Researcher: Which surface of the target does the binder cover?

Modeller: A patch of beta strands and an adjoining loop on the Ig-like domain of zebrafish leucine-rich repeat and fibronectin type III domain-containing protein 1-like protein. The structures and their effects on binding are all computed, with no experimental test.

Researcher: The target sequence is: PPVITRKSPKTFAMEGQPTSLKCKANGDPDPDVHWISPEGRLIANTSRTLSFSNGSLEINITSLKDTGIFTCIASNAAGESTGTVELVVS

The starting binder, an antibody Fv, is: VH: QVQLVQSGAEVKKPGSSVKVSCKSSGGGIEDYAYSWVRQAPGQGLDWMGGILDGLGLKAYAQKFQGRVTISADIFSNTAYMELNSLTSEDTAVYFCARNLFTRGGYAMDVWGQGTTVTVSS VL: QSALTQPPAVSGTPGQRVTISCSGSDSNIGSNGVNWYQQFPGTAPKLLIYSNNQRPSVVPDRFSGSKSGTSASLAISGLQSEDEAEYYCAALDSNSKSEVFGGGTQLTVL

Backbone model:
Amino acid sequence: PPVITRKSPKTFAMEGQPTSLKCKANGDPDPDVHWISPEGRLIANTSRTLSFSNGSLEINITSLKDTGIFTCIASNAAGESTGTVELVVS
Amino acid sequence: QVQLVQSGAEVKKPGSSVKVSCKSSGGGIEDYAYSWVRQAPGQGLDWMGGILDGLGLKAYAQKFQGRVTISADIFSNTAYMELNSLTSEDTAVYFCARNLFTRGGYAMDVWGQGTTVTVSS
Amino acid sequence: QSALTQPPAVSGTPGQRVTISCSGSDSNIGSNGVNWYQQFPGTAPKLLIYSNNQRPSVVPDRFSGSKSGTSASLAISGLQSEDEAEYYCAALDSNSKSEVFGGGTQLTVL
């Protein structure tokens, strides 16, 4: 099963600027990483947000509403693991 | 505000199955994790399992493994829980709930109204 | 048998502060966040506290949560008659991969 080995510390960002959150996981098979917003919604790839399988979440234009606790999910056929990353936007 | 509306009360015989539905008014059933929790009369809360359909993830509590199936239908925005081989000990109110994820866990912040299932001969 | 242990009942008088304890193990409360739920008779539970001490915006700030080791506590200050309800703690148990609940605590407001 996947193990989250490293993730972003509490991150501070400015409204209107890009922000990157990271969540690295190891496992066999190599896990995919997905992100869940502070409201609990699975984050889809859009022009504003890009979720990469390597564990990077890129927010191209950060909003005050992005403030909160994001959850990363690392999963493969053997199972899943989760971690949290706090983002504070000003 | 999102609401979870569950199917109506059911009376079942031992050995039969029940399938409870949970419809989300907010759409996007595949985008959130959902849990099923039951409560026998006068008893506490008992987590049965959950689903995050958009990632194909399901989990079942060990005590229900093999008897419970949890699913979702994106076109109707409805989650389902089916429990097989019913006995009188399955008489309970069955709740669905939408999860926030927490560090290593589930926080159930929106709950359906509950569905009473009575199993009797 | 509940994986998390709560007292079956607590009581208080209006205006006082009460606490409800929740005891678990390394695999649940010790490793994972604790959630608290309020339930009135005949209704669904309501989330009060998540992630040990986070409060949804609709929940009054007189409700607070804390965690130490394998134990957690819900505190209710300024006790009101409408706080009379059943309270449950919950946490993910990493061994069973399941959310586990306490047995519930009935709060009576005298």

Modeller: Numbering runs sequentially along each chain, without an antibody scheme. H: and L: mark the binder's heavy and light chains; target residues have no prefix.

Researcher: The first mutant changes H:Tyr32 to Phe, H:Leu55 to Ile and H:Leu57 to Thr. H:Tyr32 rests on Gly40 and Arg41, H:Leu55 on His34, Leu42 and Ile73, and H:Leu57 grazes Ile73, Ser75 and Glu80. Do these changes raise binding?

Modeller: They don't; they lower predicted binding, so the start remains the running best. The mutant has no reliable pose, leaving no contacts to show which change matters.

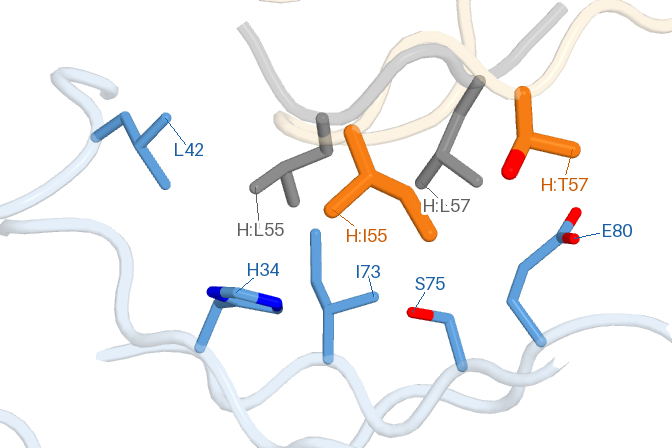
H:Leu55 to Ile and H:Leu57 to Thr are overlaid on the earlier pose near His34, Leu42, Ile73 and Glu80, with old side chains gray, new ones orange and target residues blue. Only one of the repeated predictions is pictured each time, with dashes for its possible hydrogen bonds; the description keeps to bonds found in a majority of the models.

Researcher: What happens with H:Glu30 to Leu and H:Tyr32 to Trp, both in CDR-H1? The glutamate brushes Leu42, and the tyrosine covers Gly40 and Arg41.

Modeller: Predicted binding goes down, and the binder's placement becomes uncertain. Tryptophan's double ring may be too bulky against this target loop, though either change could be responsible.

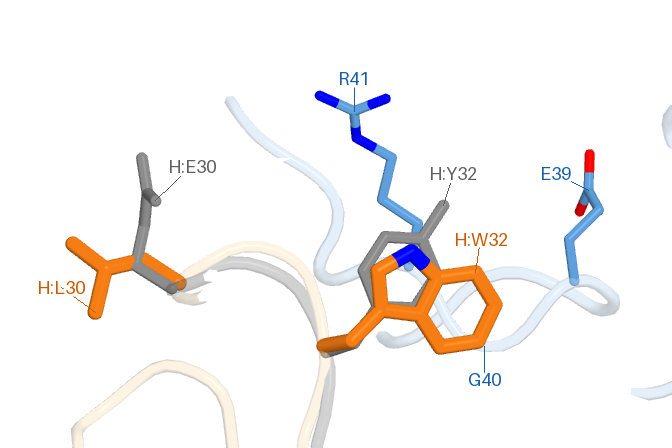
H:Tyr32 to Trp and H:Glu30 to Leu are overlaid on the earlier pose beside Glu39, Gly40 and Arg41.

Researcher: Take H:Asp31 to Tyr with H:Leu100 to Tyr. The aspartate lies against Arg41, forming a salt bridge, and shares a backbone hydrogen bond with Leu42. The leucine skims Pro38, Glu39 and Gly40. Improvement or liability?

Modeller: Neither; the pair is predicted to be about neutral and isn't kept. H:Tyr31 loses the salt bridge, keeps the backbone bond and packs against both Arg41 and Leu42, so added packing may offset the lost charge pairing. H:Tyr100 only grazes Pro38.

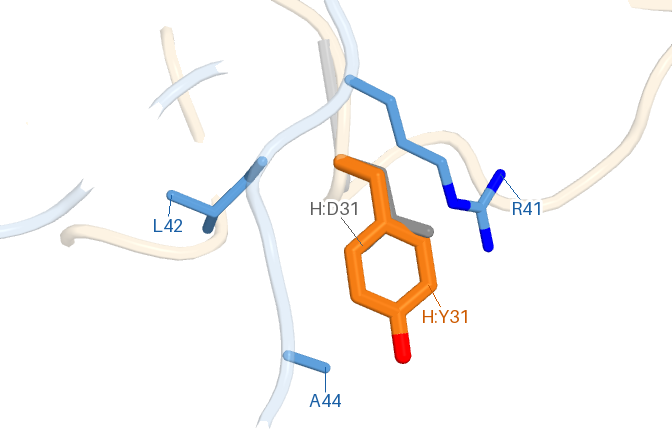
H:Asp31 to Tyr is shown with Arg41, Leu42 and Ala44.

Researcher: Tell me whether H:Tyr32 to Ala with H:Leu100 to Tyr raises binding. The old ring sits on Gly40 and Arg41, and the leucine skims the same loop.

Modeller: It doesn't; modelled binding falls, with no dependable pose. Alanine's methyl group probably cannot replace the ring's broad contact.

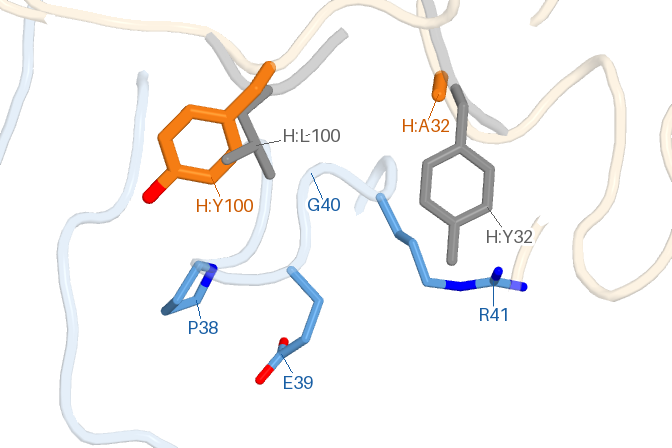
H:Leu100 to Tyr and H:Tyr32 to Ala appear beside Pro38, Glu39, Gly40 and Arg41.

Researcher: What happens with H:Tyr32 to Ile, over Gly40 and Arg41, plus H:Leu52 to Val, where the leucine lightly meets Ile36 and Ile73?

Modeller: Binding is expected to drop, and the new contacts are unclear. A branched side chain may cover the loop less well than a flat ring, but the shorter valine could also contribute.

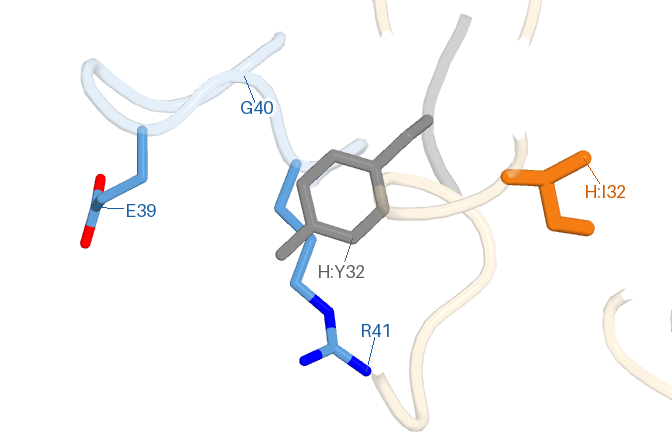
H:Tyr32 to Ile is overlaid on the earlier pose near Glu39, Gly40 and Arg41.

Researcher: H:Tyr32 to Ser replaces that same ring, while H:Leu57 to Val shortens a residue grazing Ile73, Ser75 and Glu80. Does the pair help or hurt?

Modeller: It hurts predicted binding and gives no clear pose. Serine retains a hydroxyl, but that seems no substitute for the ring. The start is still the running best.

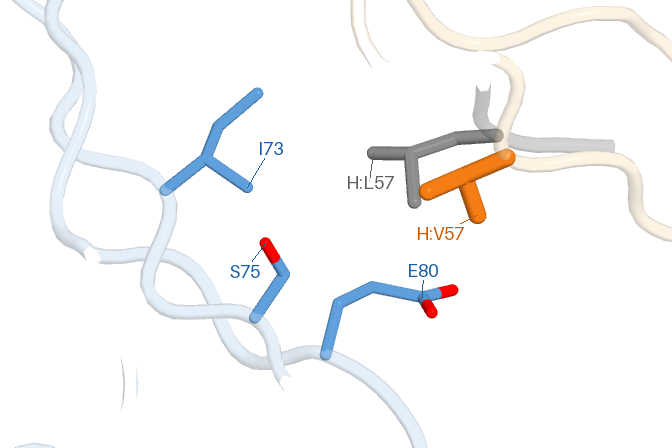
H:Leu57 to Val is overlaid on the earlier pose near Ile73, Ser75 and Glu80.

Researcher: Does H:Tyr32 to Phe with H:Asp53 to His raise binding? The tyrosine contacts Gly40 and Arg41; the aspartate, in CDR-H2, has no lasting target contact.

Modeller: It does in the predictions, and this becomes the running best. H:Phe32 keeps both contacts without the hydroxyl, and H:His53 has no steady partner either. The contacts don't explain the gain or say which change earns it.

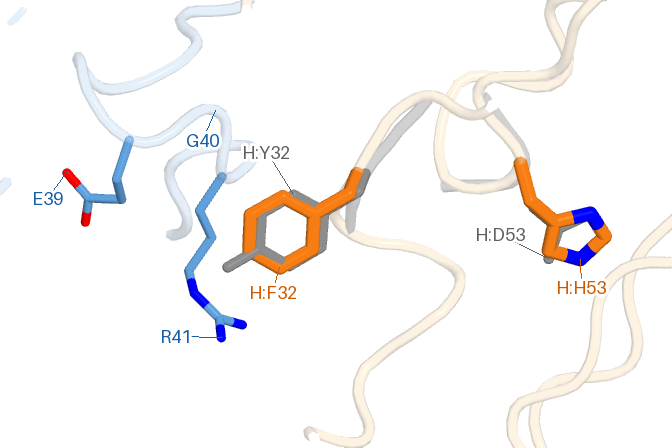
H:Tyr32 to Phe and H:Asp53 to His are shown with Glu39, Gly40 and Arg41.

Researcher: What happens with H:Asp31 to Glu and H:Phe32 to Tyr? Both old residues lean on Arg41, the aspartate making the salt bridge and the ring also covering Gly40.

Modeller: Computed binding goes down. H:Tyr32 keeps the ring's contacts, and H:Glu31 keeps the Arg41 packing and Leu42 backbone bond but loses the salt bridge. Its extra methylene may misplace the charge without adding the packing H:Tyr31 offers. The restored hydroxyl might also cost something.

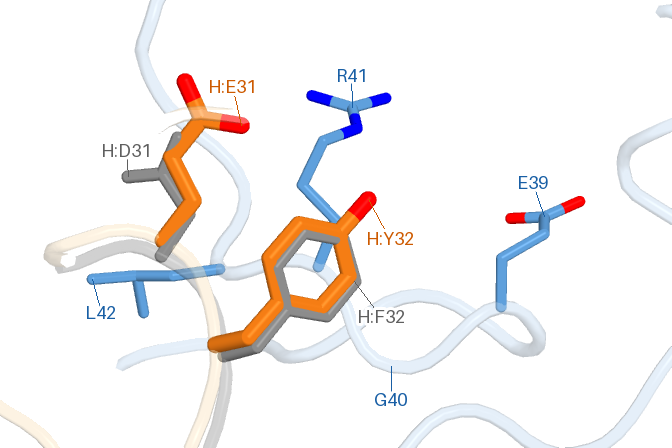
H:Asp31 to Glu and H:Phe32 to Tyr appear with Glu39, Gly40, Arg41 and Leu42.

Researcher: Consider H:Asp31 to Gln, H:Phe101 to Leu and H:Thr102 to Ser. The aspartate pairs with Arg41. In CDR-H3, the phenylalanine lies across Ile36, Thr71 and Ile73, and the threonine brushes Thr84. Improvement or liability?

Modeller: A large predicted liability, without a trustworthy pose. Removing both a charge at the loop and a ring on the largely hydrophobic strand patch plausibly weakens two anchors at once.

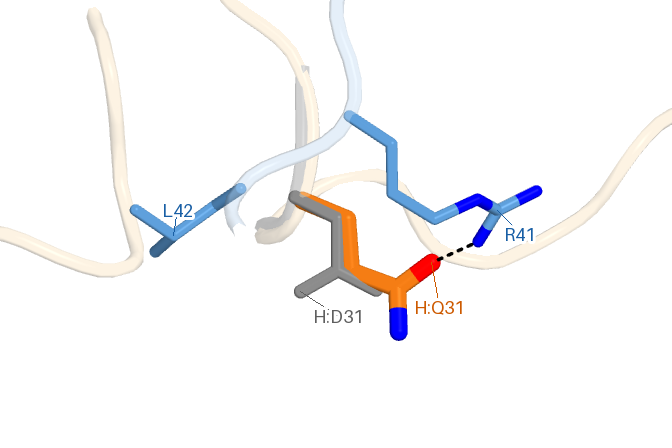
H:Asp31 to Gln is shown beside Arg41 and Leu42.

Researcher: Say whether H:Phe32 to Leu with H:Leu57 to Asn raises binding. The ring covers Gly40 and Arg41; H:Leu57 just reaches Ile73 and Glu80.

Modeller: It doesn't; predicted binding falls sharply, and the pose is unresolved. Hydrophobicity without a flat face may be insufficient at H:32, and polar asparagine may suit H:57 poorly.

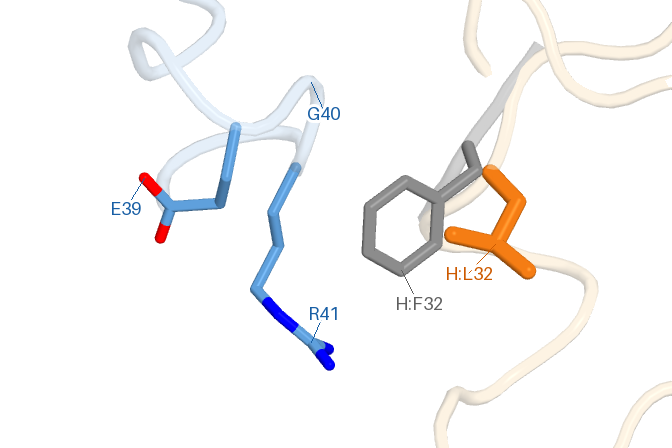
H:Phe32 to Leu is overlaid on the earlier pose beside Glu39, Gly40 and Arg41.

Researcher: What happens with H:Asp31 to Glu, H:Phe32 to Leu and H:Leu55 to Thr? The first two positions hold Arg41, and H:Leu55 nestles against His34, Leu42 and Ile73.

Modeller: Binding is expected to go far down. No convincing pose emerges, but the changes could disturb the grip on Arg41 while shrinking a hydrophobic contact.

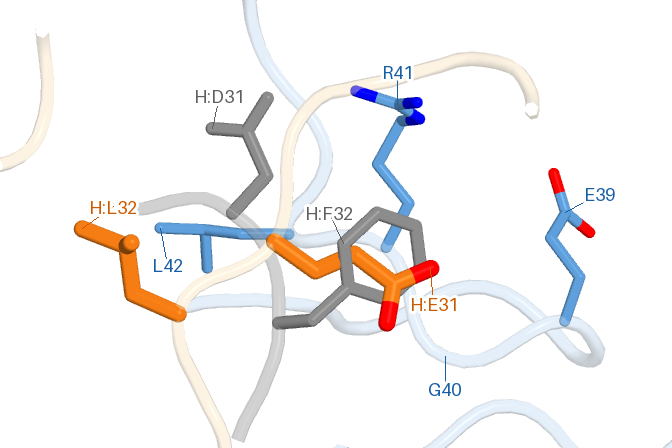
H:Asp31 to Glu and H:Phe32 to Leu are overlaid on the earlier pose near Gly40, Arg41 and Leu42.

Researcher: Does H:Leu55 to Ile with H:Thr102 to Val help or hurt? The leucine meets His34, Leu42 and Ile73, and the threonine grazes Thr84.

Modeller: It improves predicted binding, and both changes join the running best. The contact partners stay the same, so the cause is unclear. Isoleucine's branching may fit better, or valine's methyl may suit its surroundings better than a hydroxyl. With H:Phe32 and H:Ile55 both accepted, H:Thr57 becomes the suspect in the first mutant, although the backgrounds differ.

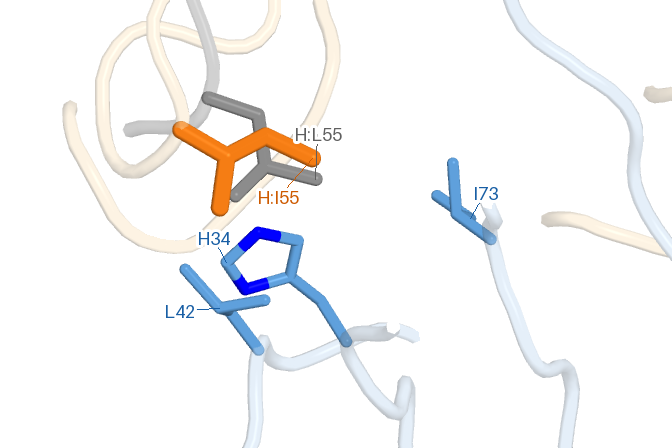
H:Leu55 to Ile is shown with His34, Leu42 and Ile73.

Researcher: Do H:Asp31 to Thr, H:Gly54 to Leu and H:Ile55 to Phe raise binding? The aspartate pairs with Arg41, the glycine skims Leu42, and the isoleucine contacts His34, Leu42 and Ile73.

Modeller: They don't; modelled binding is much lower, with no settled placement. Two larger neighbours may crowd CDR-H2 against the target, and threonine cannot form the salt bridge.

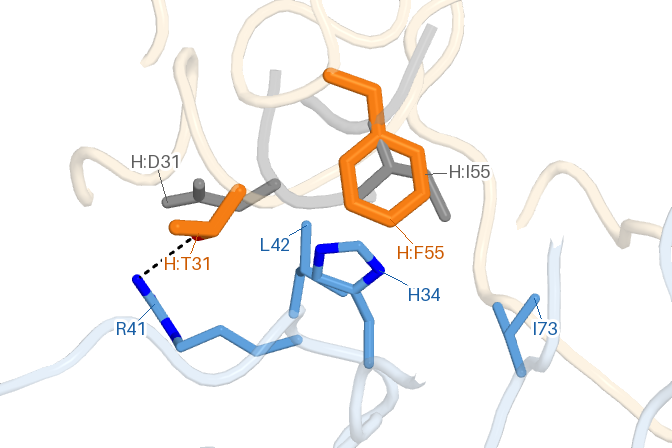
H:Ile55 to Phe and H:Asp31 to Thr appear with His34, Arg41, Leu42 and Ile73.

Researcher: What happens with H:Asp31 to Tyr, H:Gly54 to Lys and H:Leu57 to Lys? The old residues respectively pair with Arg41, brush Leu42 and, in this running best, press against Glu80.

Modeller: Predicted binding drops steeply, and no contacts can be trusted. Since H:Tyr31 is tolerated in an earlier mutant, the lysines look likelier causes, perhaps by putting long, charged chains beside a hydrophobic patch.

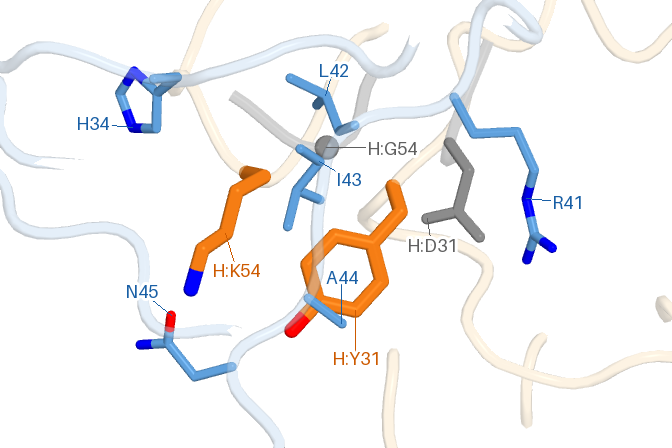
H:Asp31 to Tyr and H:Gly54 to Lys are shown with His34 and Arg41 through Asn45.

Researcher: Take H:Phe32 to Trp and H:Leu57 to Phe. The old ring rests on Gly40 and Arg41, the leucine on Glu80. Improvement or liability?

Modeller: A severe liability in the predictions, with the pose in doubt. That again suggests tryptophan is oversized here, though it never appears as a lone change.

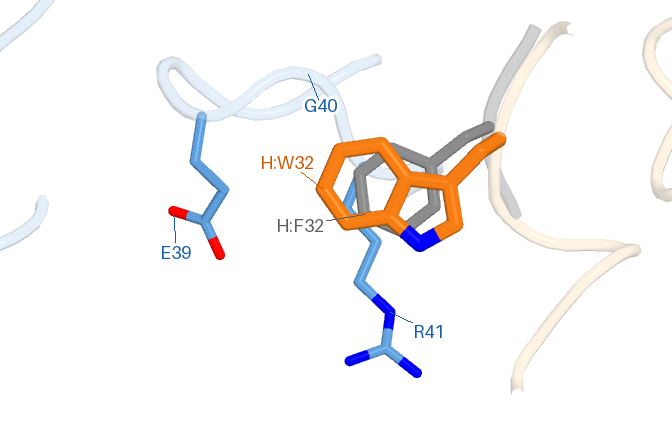
H:Phe32 to Trp appears beside Glu39, Gly40 and Arg41.

Researcher: Say whether H:Lys58 to Arg, H:Phe101 to Tyr and H:Arg103 to Pro raise binding. The lysine has no consistent target contact, the phenylalanine covers Ile36, Thr71 and Ile73, and H:Arg103 grazes Ile69, Thr84 and Glu86.

Modeller: They do raise predicted binding, and all three enter the running best. H:Tyr101 keeps the ring's contacts and also reaches Thr82, H:Pro103 settles against Ile69, and H:Arg58 finds no steady partner. Tyrosine's longer reach may cover the strands better, and proline may stiffen CDR-H3 while adding nonpolar contact. Their contributions can't be separated.

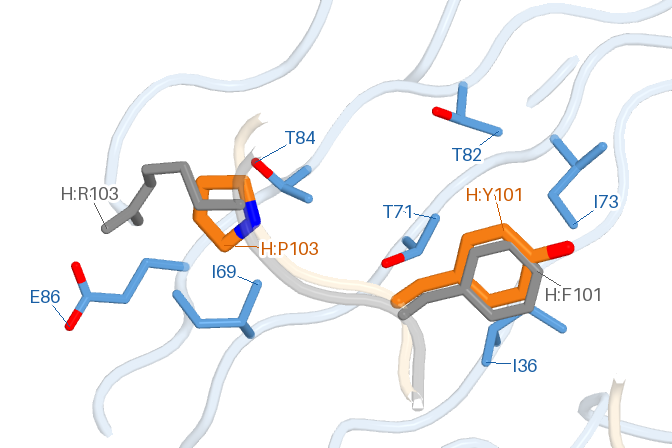
H:Phe101 to Tyr and H:Arg103 to Pro are shown with Ile36, Ile69, Thr71, Ile73, Thr82, Thr84 and Glu86.

Researcher: What happens with H:Glu30 to Gln and H:Asn99 to Leu? The glutamate brushes Leu42; the asparagine makes no stable target contact.

Modeller: Computed binding goes far down, with no reliable pose, so neither is kept. Such sparse contacts don't explain the loss. H:Asn99 might support the shape of CDR-H3, but that is conjecture.

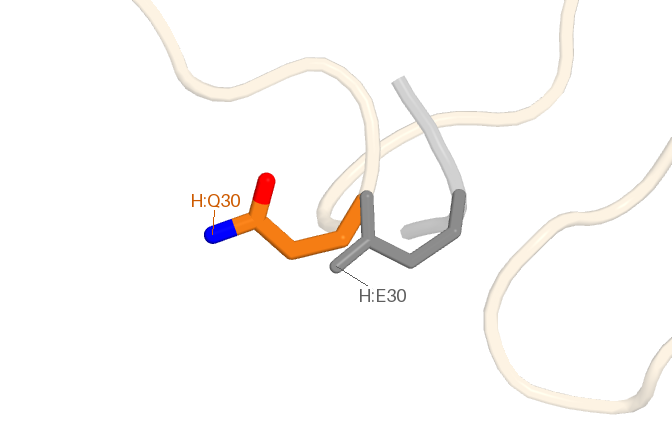
H:Glu30 to Gln is shown with no target residue close enough to draw.

Researcher: Which design is best overall?

Modeller: The one carrying H:Phe32, H:His53, H:Ile55, H:Arg58, H:Tyr101, H:Val102 and H:Pro103, with the light chain unchanged. Its predicted binding is far better than the start's, with moderate confidence in the modelled interface.

Its sequence is: VH: QVQLVQSGAEVKKPGSSVKVSCKSSGGGIEDFAYSWVRQAPGQGLDWMGGILHGIGLRAYAQKFQGRVTISADIFSNTAYMELNSLTSEDTAVYFCARNLYVPGGYAMDVWGQGTTVTVSS VL: QSALTQPPAVSGTPGQRVTISCSGSDSNIGSNGVNWYQQFPGTAPKLLIYSNNQRPSVVPDRFSGSKSGTSASLAISGLQSEDEAEYYCAALDSNSKSEVFGGGTQLTVL

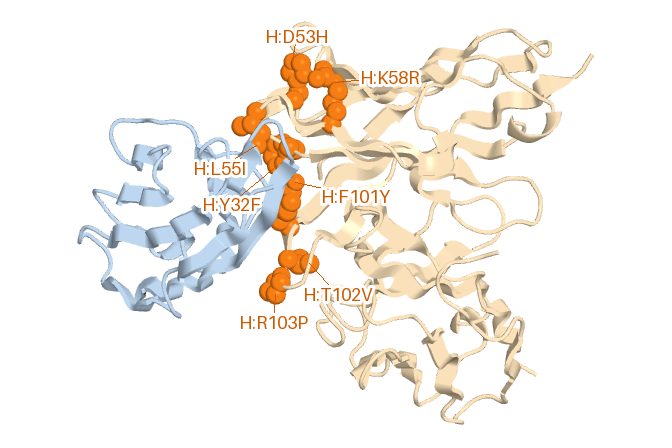
The whole final complex shows the target in pale blue, the binder in pale orange and side chains differing from the start as orange spheres.

Researcher: What does this target want from a binder?

Modeller: At the target's loop, the predictions favor H:Asp31, pairing with Arg41 and bonding to the Leu42 backbone, beside a single flat ring, H:Phe32, over Gly40 and Arg41. Tyrosine at H:31 may trade that charge pairing for packing. Across the strands, they favor compact, hydrophobic H:Ile55 against His34, Ile73 and the loop's Leu42, with H:Leu57 on Glu80. From CDR-H3, they favor aromatic H:Tyr101 over Ile36, Thr71, Ile73 and Thr82, and H:Pro103 on Ile69.

They disfavor mutants with small, aliphatic or tryptophan side chains at H:32, bulk at H:54, threonine or phenylalanine at H:55, replacements for H:Leu57, or no ring at H:101. Even changing H:Glu30 and H:Asn99 together, which scarcely meet the target, is predicted to be costly. Because every mutant combines changes, these preferences at single positions remain inferences.